# Mutating a minibinder against peroxiredoxin

The target is a peroxiredoxin: MTDFQFELHGEWKGSWDGEGQIQTNGLHTTISVDSSMSGRGTGTNPDELLISALASCYMITLGIRLKKEAIAYDHIEIRTEALVTKKGGLHVEKVTHFPIIYLSVPLTNLLQEHLIVCIHKAEQDCVIAKAVKGNVQIVIDPKFVAGN

The starting design is a 94-residue minibinder: SKKERLKRIARELKKLTRKHKKEAKGLKDKKLRRRYIKALENFIAAKNKKQLDKHAVGIIRLVSDVIDESEDVNPKIADGARLLAPALITGLAQ

In silico complex, binder last:
């Protein structure tokens, strides 16, 4: 079998101020509309779930790419921001990833050239980024921390 | 001296590059093969540090495509690229 399948079960009660829950094999959480959007503000929300999927996918694909190309690194940290606009209703306009790659080796100009290529290849490899392509702008703003 | 060390390092890197060039002739994508062989040849022909650095960048910019193209169908080529890229980075760091 070459295809993969994932499943979610959920329950929702109420309206904009409502609350529910979702469950997958690896996730169980309360959901509501975020308090900044005048919701209940309990648990998580769809905007946070979307950027969680994008950010986790990006970190995973970046780690895979770095290993595939024999770049020694210690770990990756990430901050991710979503811009939600109100053009004709709510819309996730742009997601910006701020990955920090902590390297195990000194940072040279050639290594930085290689890392920049890997940064962009990881974005192209990310299945979640592919799923939103054409609707959400993805921007990567990387930082590299040299090792010894 | 620093100049003597560079000459020694360049000689070793070119040796590795020439070995990899032989392998890279087996790349199936004609356009990628042509670009990569040319990049490898440019590095081999480099005469000074500036040219070595410039042409190493040319190779590094293609390594991801070479690995993706070859790792399932001709892993020897992908392995060669994985060996060459870090060698260039480490060797030319000084």
């Amino acid at each position: 079998m070459t295809d993969f399948q994932f499943e979610l079960h959920g329950e929702w009660k109420g309206s904009w101020d409502g609350e529910g829950q979702i469950q997958t094999n690896g996730l169980h959480t309360t959901i509501s509309v975020d308090s900044s959007m005048s919701g209940r503000g309990t648990g998580t929300n769809p905007d946070e779930l979307l950027i969680s999927a994008l950010a986790s996918c990006y970190m995973i694909t970046l780690g895979i790419r770095l290993k595939k190309e024999a770049i020694a690194y210690d770990h990756i940290e990430i901050r991710t921001e979503a811009l939600v606009t109100k053009k004709g209703g709510l819309h996730v306009e742009k997601v910006t990833h701020f990955p920090i790659i902590y390297l195990s080796v000194p940072l040279t100009n050639l290594l930085q050239e290689h890392l920049i290529v890997c940064i962009h290849k990881a974005e192209q490899d990310c299945v979640i980024a592919k799923a939103v392509k054409g609707n959400v702008q993805i921007v990567i703003d990387p930082k590299f921390v040299a090792g010894n | 001296s620093k100049k003597e060390r560079l000459k020694r390092i360049a000689r070793e890197l070119k040796k590795l590059t020439r070995k990899h060039k032989k392998e890279a002739k087996g790349l199936k994508d004609k356009k990628l093969r042509r670009r990569y062989i040319k990049a490898l040849e440019n590095f081999i022909a480099a005469k000074n540090k500036k040219q070595l650095d410039k042409h190493a960048v040319g190779i590094i910019r293609l390594v991801s495509d070479v690995i993706d193209e070859s790792e399932d169908v001709n892993p020897k080529i992908a392995d060669g690229a994985r060996l060459l890229a870090p060698a260039l980075i480490t060797g030319l760091a000084q």

The site on the target was mostly helical. Leu110, Leu111 and His114 offered surface to pack against, with Thr108 in a loop nearby. Charged side chains came from Glu113, Lys121, Arg65, Lys68 and Glu69, the last beside Ala70. The binder met this site with its third and fourth helices.

All structures and binding effects here were computed, not measured. Each mutant was made from the best design so far and compared with it, and every mutation named is in the binder.

## p.Ile60Asn and p.Ile89Tyr

Ile60 in helix 3 and Ile89 in helix 4 both rested against the target's Leu110 and His114, and Ile89 also reached Leu111. Replacing them was predicted to destabilize the complex. The mutant could not be placed reliably. Polar asparagine may have suited the leucine surface poorly, or tyrosine may have been too bulky.

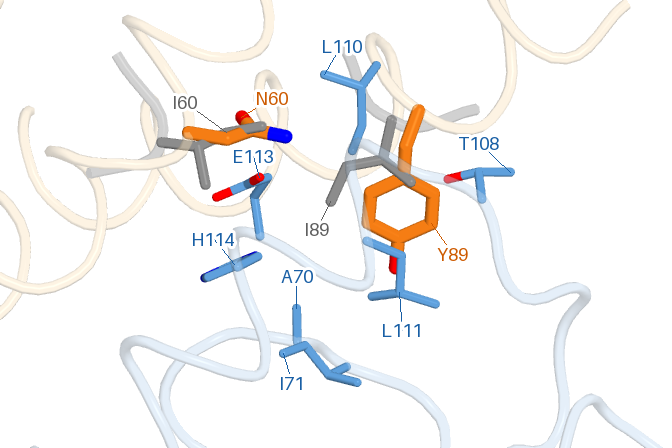
Mutations p.Ile60Asn and p.Ile89Tyr near the target's Leu110, Leu111 and His114, with old side chains gray, new ones orange and target residues blue. In every panel, a dashed line is a polar contact in that particular model; some don't hold up in repeat predictions, and the text doesn't count them.

## p.Glu71Lys

Glu71 in helix 3 formed a salt bridge with the target's Lys68. Reversing its charge left predicted binding about the same. The new lysine sat near Lys68, positive beside positive, which suggests that the bridge had contributed little. The mutation was not kept.

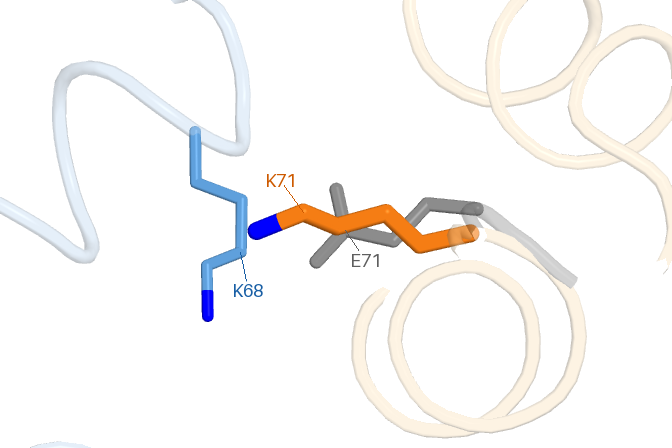
Mutation p.Glu71Lys beside the target's Lys68.

## p.Ser64Glu and p.Ala93Val

Ser64 in helix 3 hydrogen-bonded to the target's Glu69 and lay against Lys121, while Ala93, in a loop, grazed Thr108. Predicted affinity fell sharply, and no trustworthy arrangement emerged. A longer, negative side chain may have crowded and repelled Glu69, although the valine could share the blame.

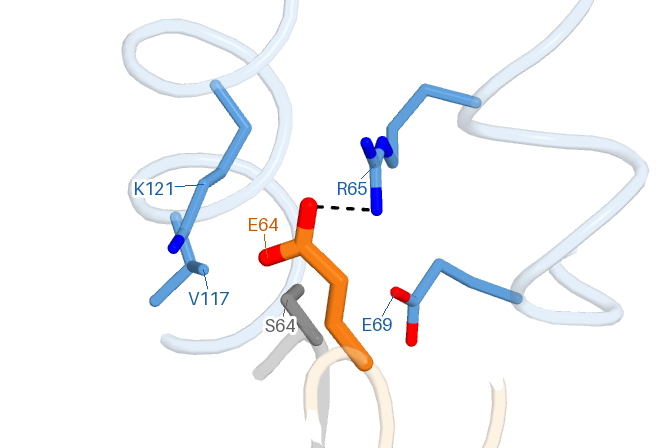
Mutation p.Ser64Glu among the target's Arg65, Glu69, Val117 and Lys121.

## p.Arg82Asp and p.Leu88Phe

In helix 4, Arg82 hydrogen-bonded to the backbone of the target's Lys68, and Leu88 brushed Leu110. Computed binding went down, leaving the mutant's position uncertain. Aspartate is short and cannot donate arginine's hydrogen bond, a plausible cause that could not be separated from the added bulk of phenylalanine.

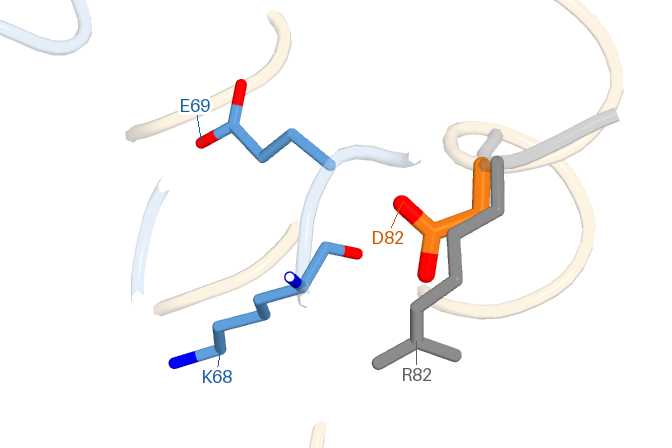
Mutation p.Arg82Asp near the target's Lys68 and Glu69.

## p.Asp68Glu

The binder's Asp68, in helix 3, made salt bridges to the target's Arg65, Lys68 and Lys121. Lengthening it by one carbon brought a predicted loss, with no dependable model of the complex. Since the charge was unchanged, this positive cluster probably needed the carboxylate at aspartate's shorter reach.

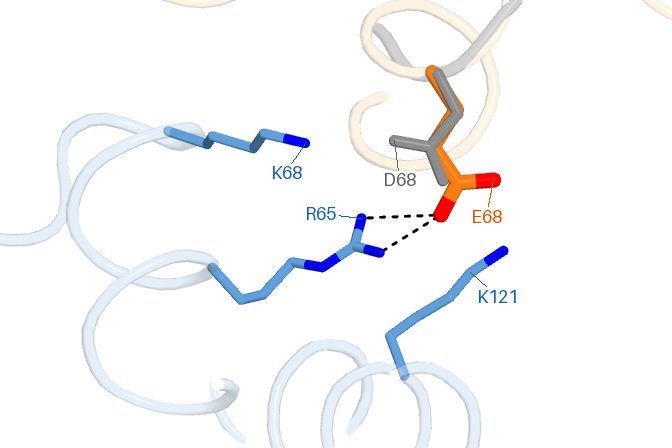
Mutation p.Asp68Glu facing the target's Arg65, Lys68 and Lys121.

## p.Val57Lys and p.Ala85Val

Val57 in helix 3 leaned on the target's Glu113, and Ala85 in helix 4 only skimmed His114. This pair was predicted to stabilize the complex and became the best design so far. Lys57 stretched across Leu110 and Glu113, while Val85 and the binder's unchanged Val63 both settled against His114. Broader packing may explain the gain, though neither mutation was tested alone.

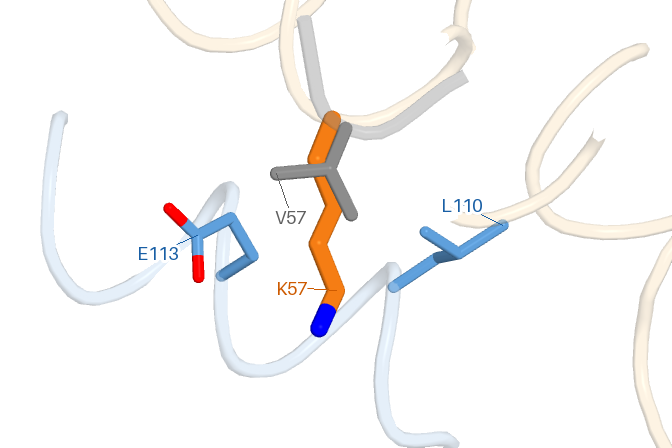
Mutation p.Val57Lys beside the target's Leu110 and Glu113.

## p.Ile60Leu

By now Ile60 touched the target's Leu110, Glu113 and His114. With its isomer leucine, predicted binding was much weaker. Leu60 kept Leu110 and His114 and made a hydrogen bond involving backbone with the latter, but the binder's Val63, Val85 and Ile89 all lost their packing with that histidine. New contacts elsewhere, including a salt bridge from Lys57 to the target's Glu113, did not compensate. Isoleucine's shape seemed to help seat both helices around His114.

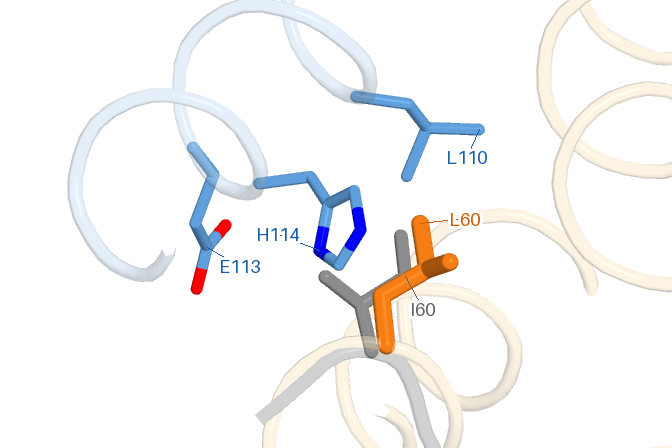
Mutation p.Ile60Leu against the target's Leu110, Glu113 and His114.

## p.Leu88Phe and p.Ala93Gly

Both old residues were peripheral, Leu88 just reaching the target's Leu110 and Ala93 just reaching Thr108. Predicted affinity fell. The replacements stayed equally marginal, but the binder's Ile89 came away from the target's His114. A larger ring or a more flexible loop may have shifted the end of helix 4.

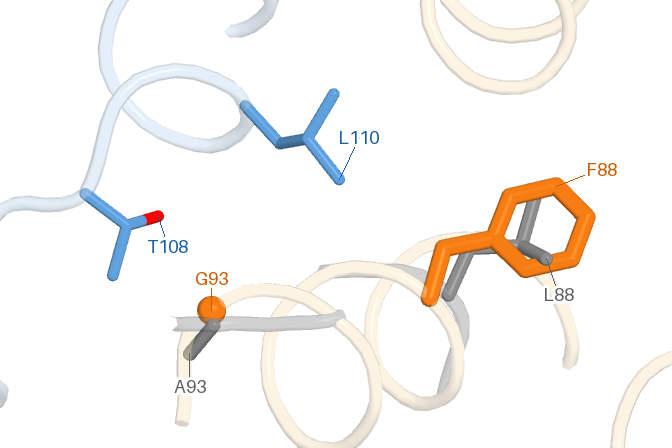
Mutations p.Leu88Phe and p.Ala93Gly near the target's Thr108 and Leu110.

## p.Leu92Lys

Leu92, at the end of helix 4, nestled against the target's Leu110. The result was a large predicted loss. Lysine found no lasting partner on the target, so the likely cost was giving up a hydrophobic contact between leucines for a charge that prefers water.

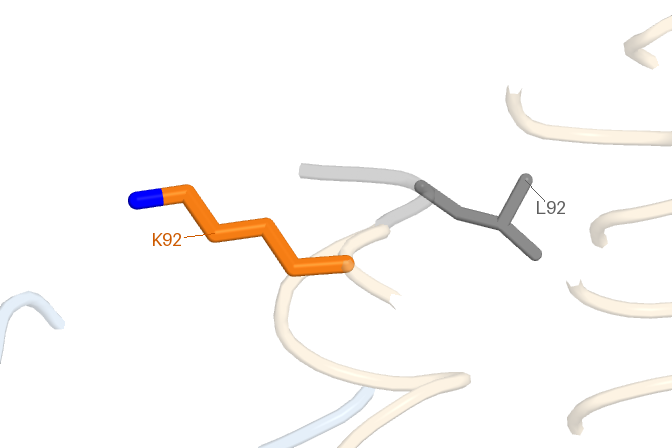
Mutation p.Leu92Lys, with the old binder laid onto the new pose and no target residue close enough to draw.

## p.Leu88Ile

Leu88 still made only glancing contact with the target's Leu110. Computed binding went up with isoleucine, and this mutant became the best design so far. The contacts did not explain why: Ile88 was just as peripheral, and the binder's Val85 even lost its packing with the target's His114.

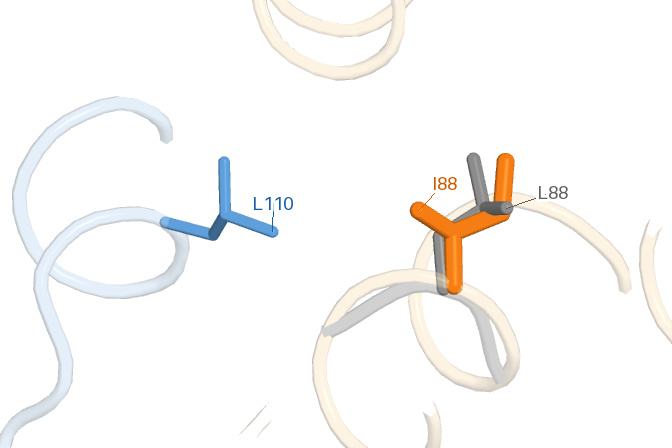
Mutation p.Leu88Ile near the target's Leu110.

## p.Ala56Glu and p.Arg82Val

Ala56 in helix 3 sat against the target's Leu110, and Arg82 held its hydrogen bond to the Lys68 backbone. The double mutation was predicted to destabilize the complex severely, and no convincing docked structure resulted. Either change could be responsible, since glutamate brought charge to a hydrophobic contact and valine's side chain cannot hydrogen-bond.

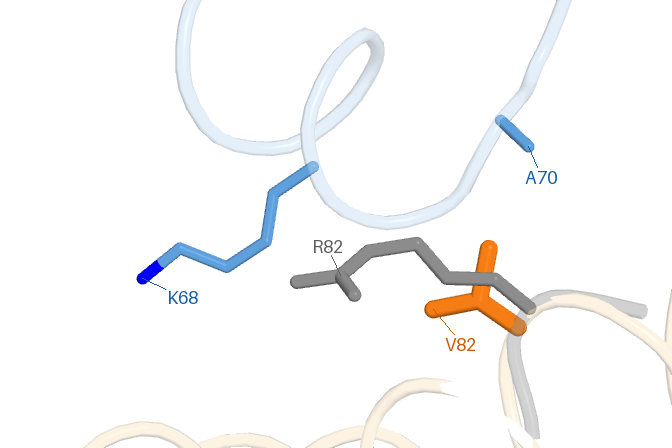
Mutation p.Arg82Val near the target's Lys68 and Ala70.

## p.Lys57Phe and p.Ser64Lys

Lys57 spanned the target's Leu110 and Glu113, while Ser64 sat between Glu69 and Lys121. Computed binding dropped steeply, and the binder's placement became unreliable. Position 64 had now fared badly with long side chains of either charge, suggesting limited room. Both cases involved a second mutation, however, and here phenylalanine also removed a positive charge near Glu113.

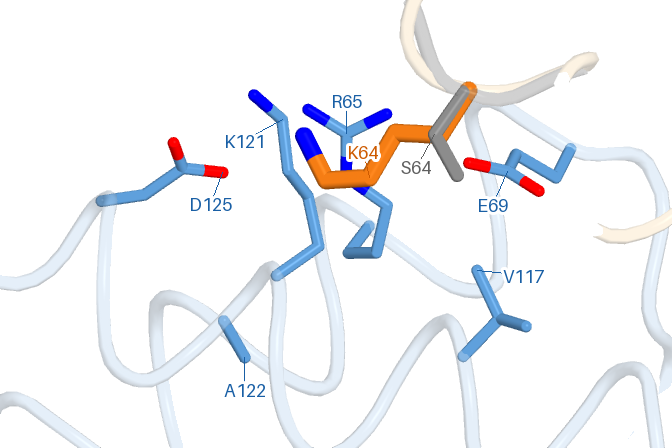
Mutation p.Ser64Lys, laid onto the earlier design's pose, near the target's Arg65, Glu69 and Lys121.

## p.Glu71Ile and p.Ile89Glu

The binder's Glu71 no longer had a steady partner, while Ile89 lay against the target's Leu110, Leu111 and His114. Predicted affinity rose, making this the best design so far.

Glu89 retained that packing and added a hydrogen bond to His114 and another, involving backbone, to Thr108. Ile71 and the binder's Ile67 now rested on the target's Lys68, and Arg82 gained contact with Glu69 and Ala70. Glutamate's carbon stem could apparently cover the leucines while its tip reached polar partners, and isoleucine suited the nonpolar stretch of a lysine. Either mutation, or both, may have supplied the gain.

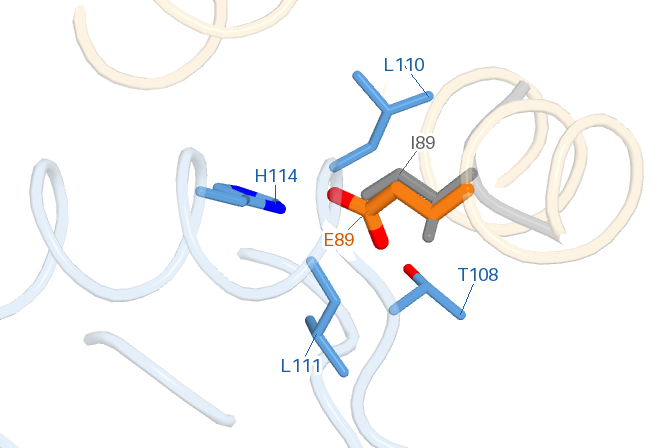
Mutation p.Ile89Glu among the target's Thr108, Leu110, Leu111 and His114.

## p.Asp68Lys and p.Arg82Lys

The binder's Asp68 paired with the target's Arg65 and Lys68, while Arg82 bonded to the Lys68 backbone and lay along Glu69 and Ala70. Predicted binding was far weaker, without a credible bound structure. Lysine at position 68 was probably repelled by the positive cluster, and losing arginine's broad, hydrogen-bonding tip may have added to the cost.

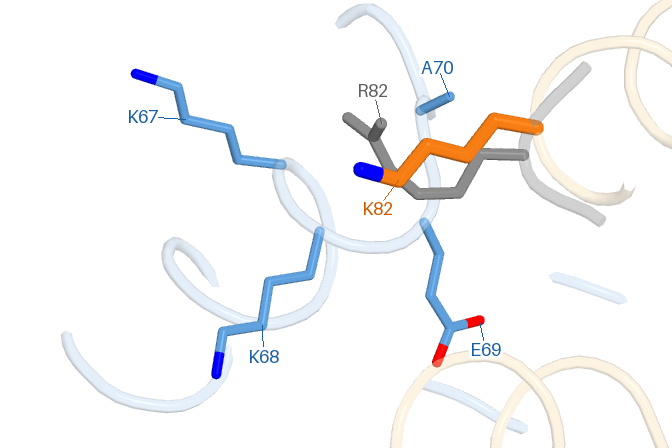
Mutation p.Arg82Lys beside the target's Lys67, Lys68, Glu69 and Ala70.

## p.Lys57Arg and p.Glu89Ile

Lys57 contacted the target's Leu110 and Glu113, and Glu89 combined packing with hydrogen bonds to Thr108 and His114. Computed binding went down. Arg57 formed a salt bridge with Glu113, but the binder's Ile60 lost touch with that residue and Arg82 with Glu69. The restored Ile89 kept the packing without the hydrogen bonds, which is consistent with those bonds helping, though the arginine confounded the comparison.

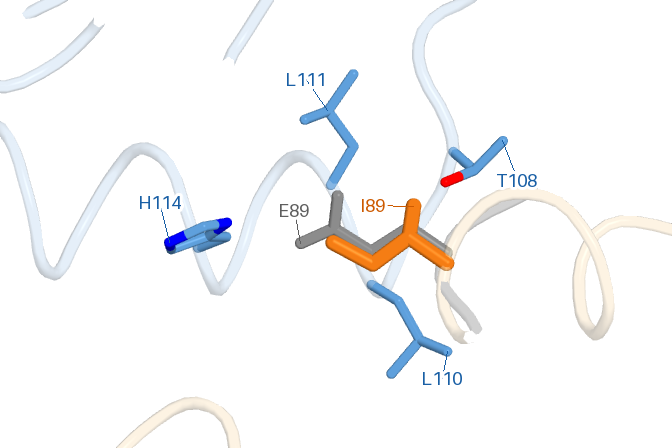
Mutation p.Glu89Ile among the target's Thr108, Leu110, Leu111 and His114.

## p.Asp65Glu and p.Glu89Asp

Asp65 in helix 3 formed a salt bridge with the target's Lys121, and Glu89 touched Thr108, Leu110, Leu111 and His114. Exchanging the acids produced a predicted loss. Glu65 held no stable target contact, while Asp89 kept the hydrogen bonds but no longer reached Leu110. Length may have mattered at either position, and new packing by the binder's Arg82, Val85 and Pro86 did not make up the difference.

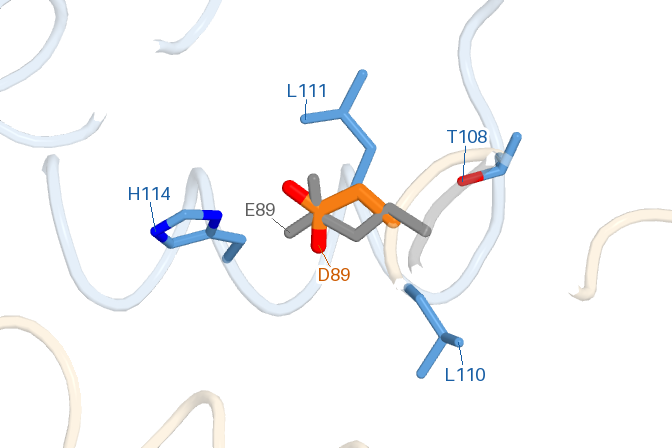
Mutation p.Glu89Asp near the target's Thr108, Leu110, Leu111 and His114.

## p.Lys57Arg and p.Ser64Thr

Lys57 lay over the target's Leu110 and Glu113, and Ser64 hydrogen-bonded to Glu69 beside Lys121. Predicted binding was weaker. Thr64 preserved serine's contacts and added packing with Glu69. Arg57 again bridged to Glu113, but the binder's Arg61 lost its own bridge there and Ile60 lost contact too. Both Arg57 mutants thus disturbed the contacts around Glu113, which casts suspicion on arginine without clearing threonine.

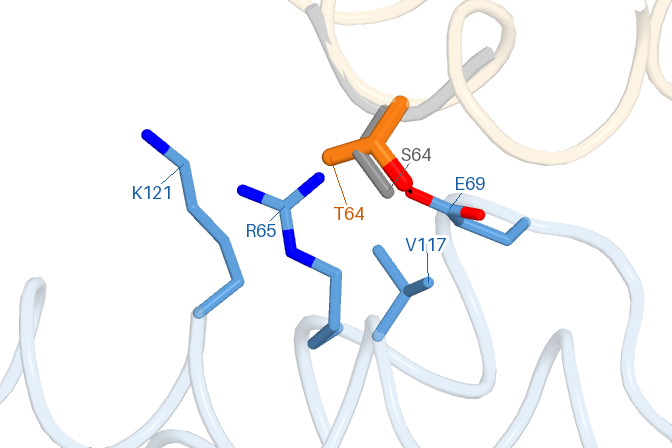
Mutation p.Ser64Thr among the target's Arg65, Glu69, Val117 and Lys121.

## The final design

The best design overall carried p.Val57Lys, p.Glu71Ile, p.Ala85Val, p.Leu88Ile and p.Ile89Glu. Its predicted binding was much stronger than the starting design's, and its interface was modelled with confidence.

Its sequence is: SKKERLKRIARELKKLTRKHKKEAKGLKDKKLRRRYIKALENFIAAKNKKQLDKHAKGIIRLVSDVIDESIDVNPKIADGARLLVPAIETGLAQ

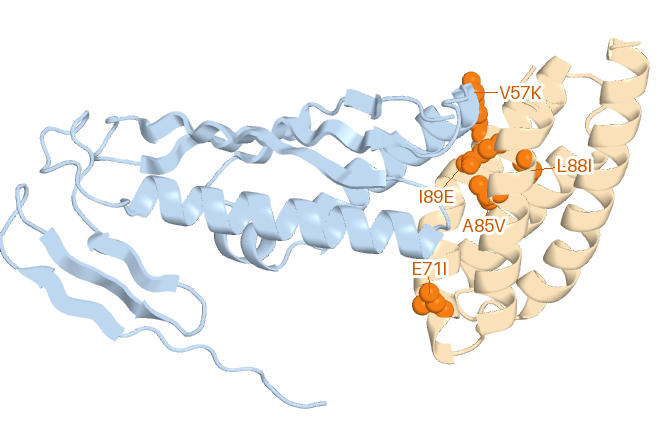
The final complex, with the target pale blue, the binder pale orange and the side chains that differ from the start as orange spheres.

## What this target wants from a binder

Around the target's Leu110 and His114, the predictions favor closely fitted hydrophobic side chains. The clearest evidence came from single mutations, which supported isoleucine at binder position 60, leucine at 92 and, for unexplained reasons, isoleucine at 88. Ala56 and Val63 completed this patch. At 89, paired mutations pointed to glutamate, long enough to cover the leucines while hydrogen-bonding to Thr108 and His114.

Across the charged part of the site, the predictions favor aspartate at binder position 68, facing the target's Arg65 and Lys68. With less certainty, they favor serine at 64 for Glu69, aspartate at 65 for Lys121, arginine at 82 for the Lys68 backbone, and lysine at 57 alongside Arg61 for Glu113. Position 71 did not need an acid and accommodated isoleucine.

The changes to avoid, by these predictions, are lysine at 92 and probably long side chains at 64, a positive charge at 68 or any loss of Arg82. Conservative swaps also deserve caution: p.Ile60Leu and p.Asp68Glu each weakened predicted binding on their own, so shape and reach appeared to matter even when the chemistry stayed the same.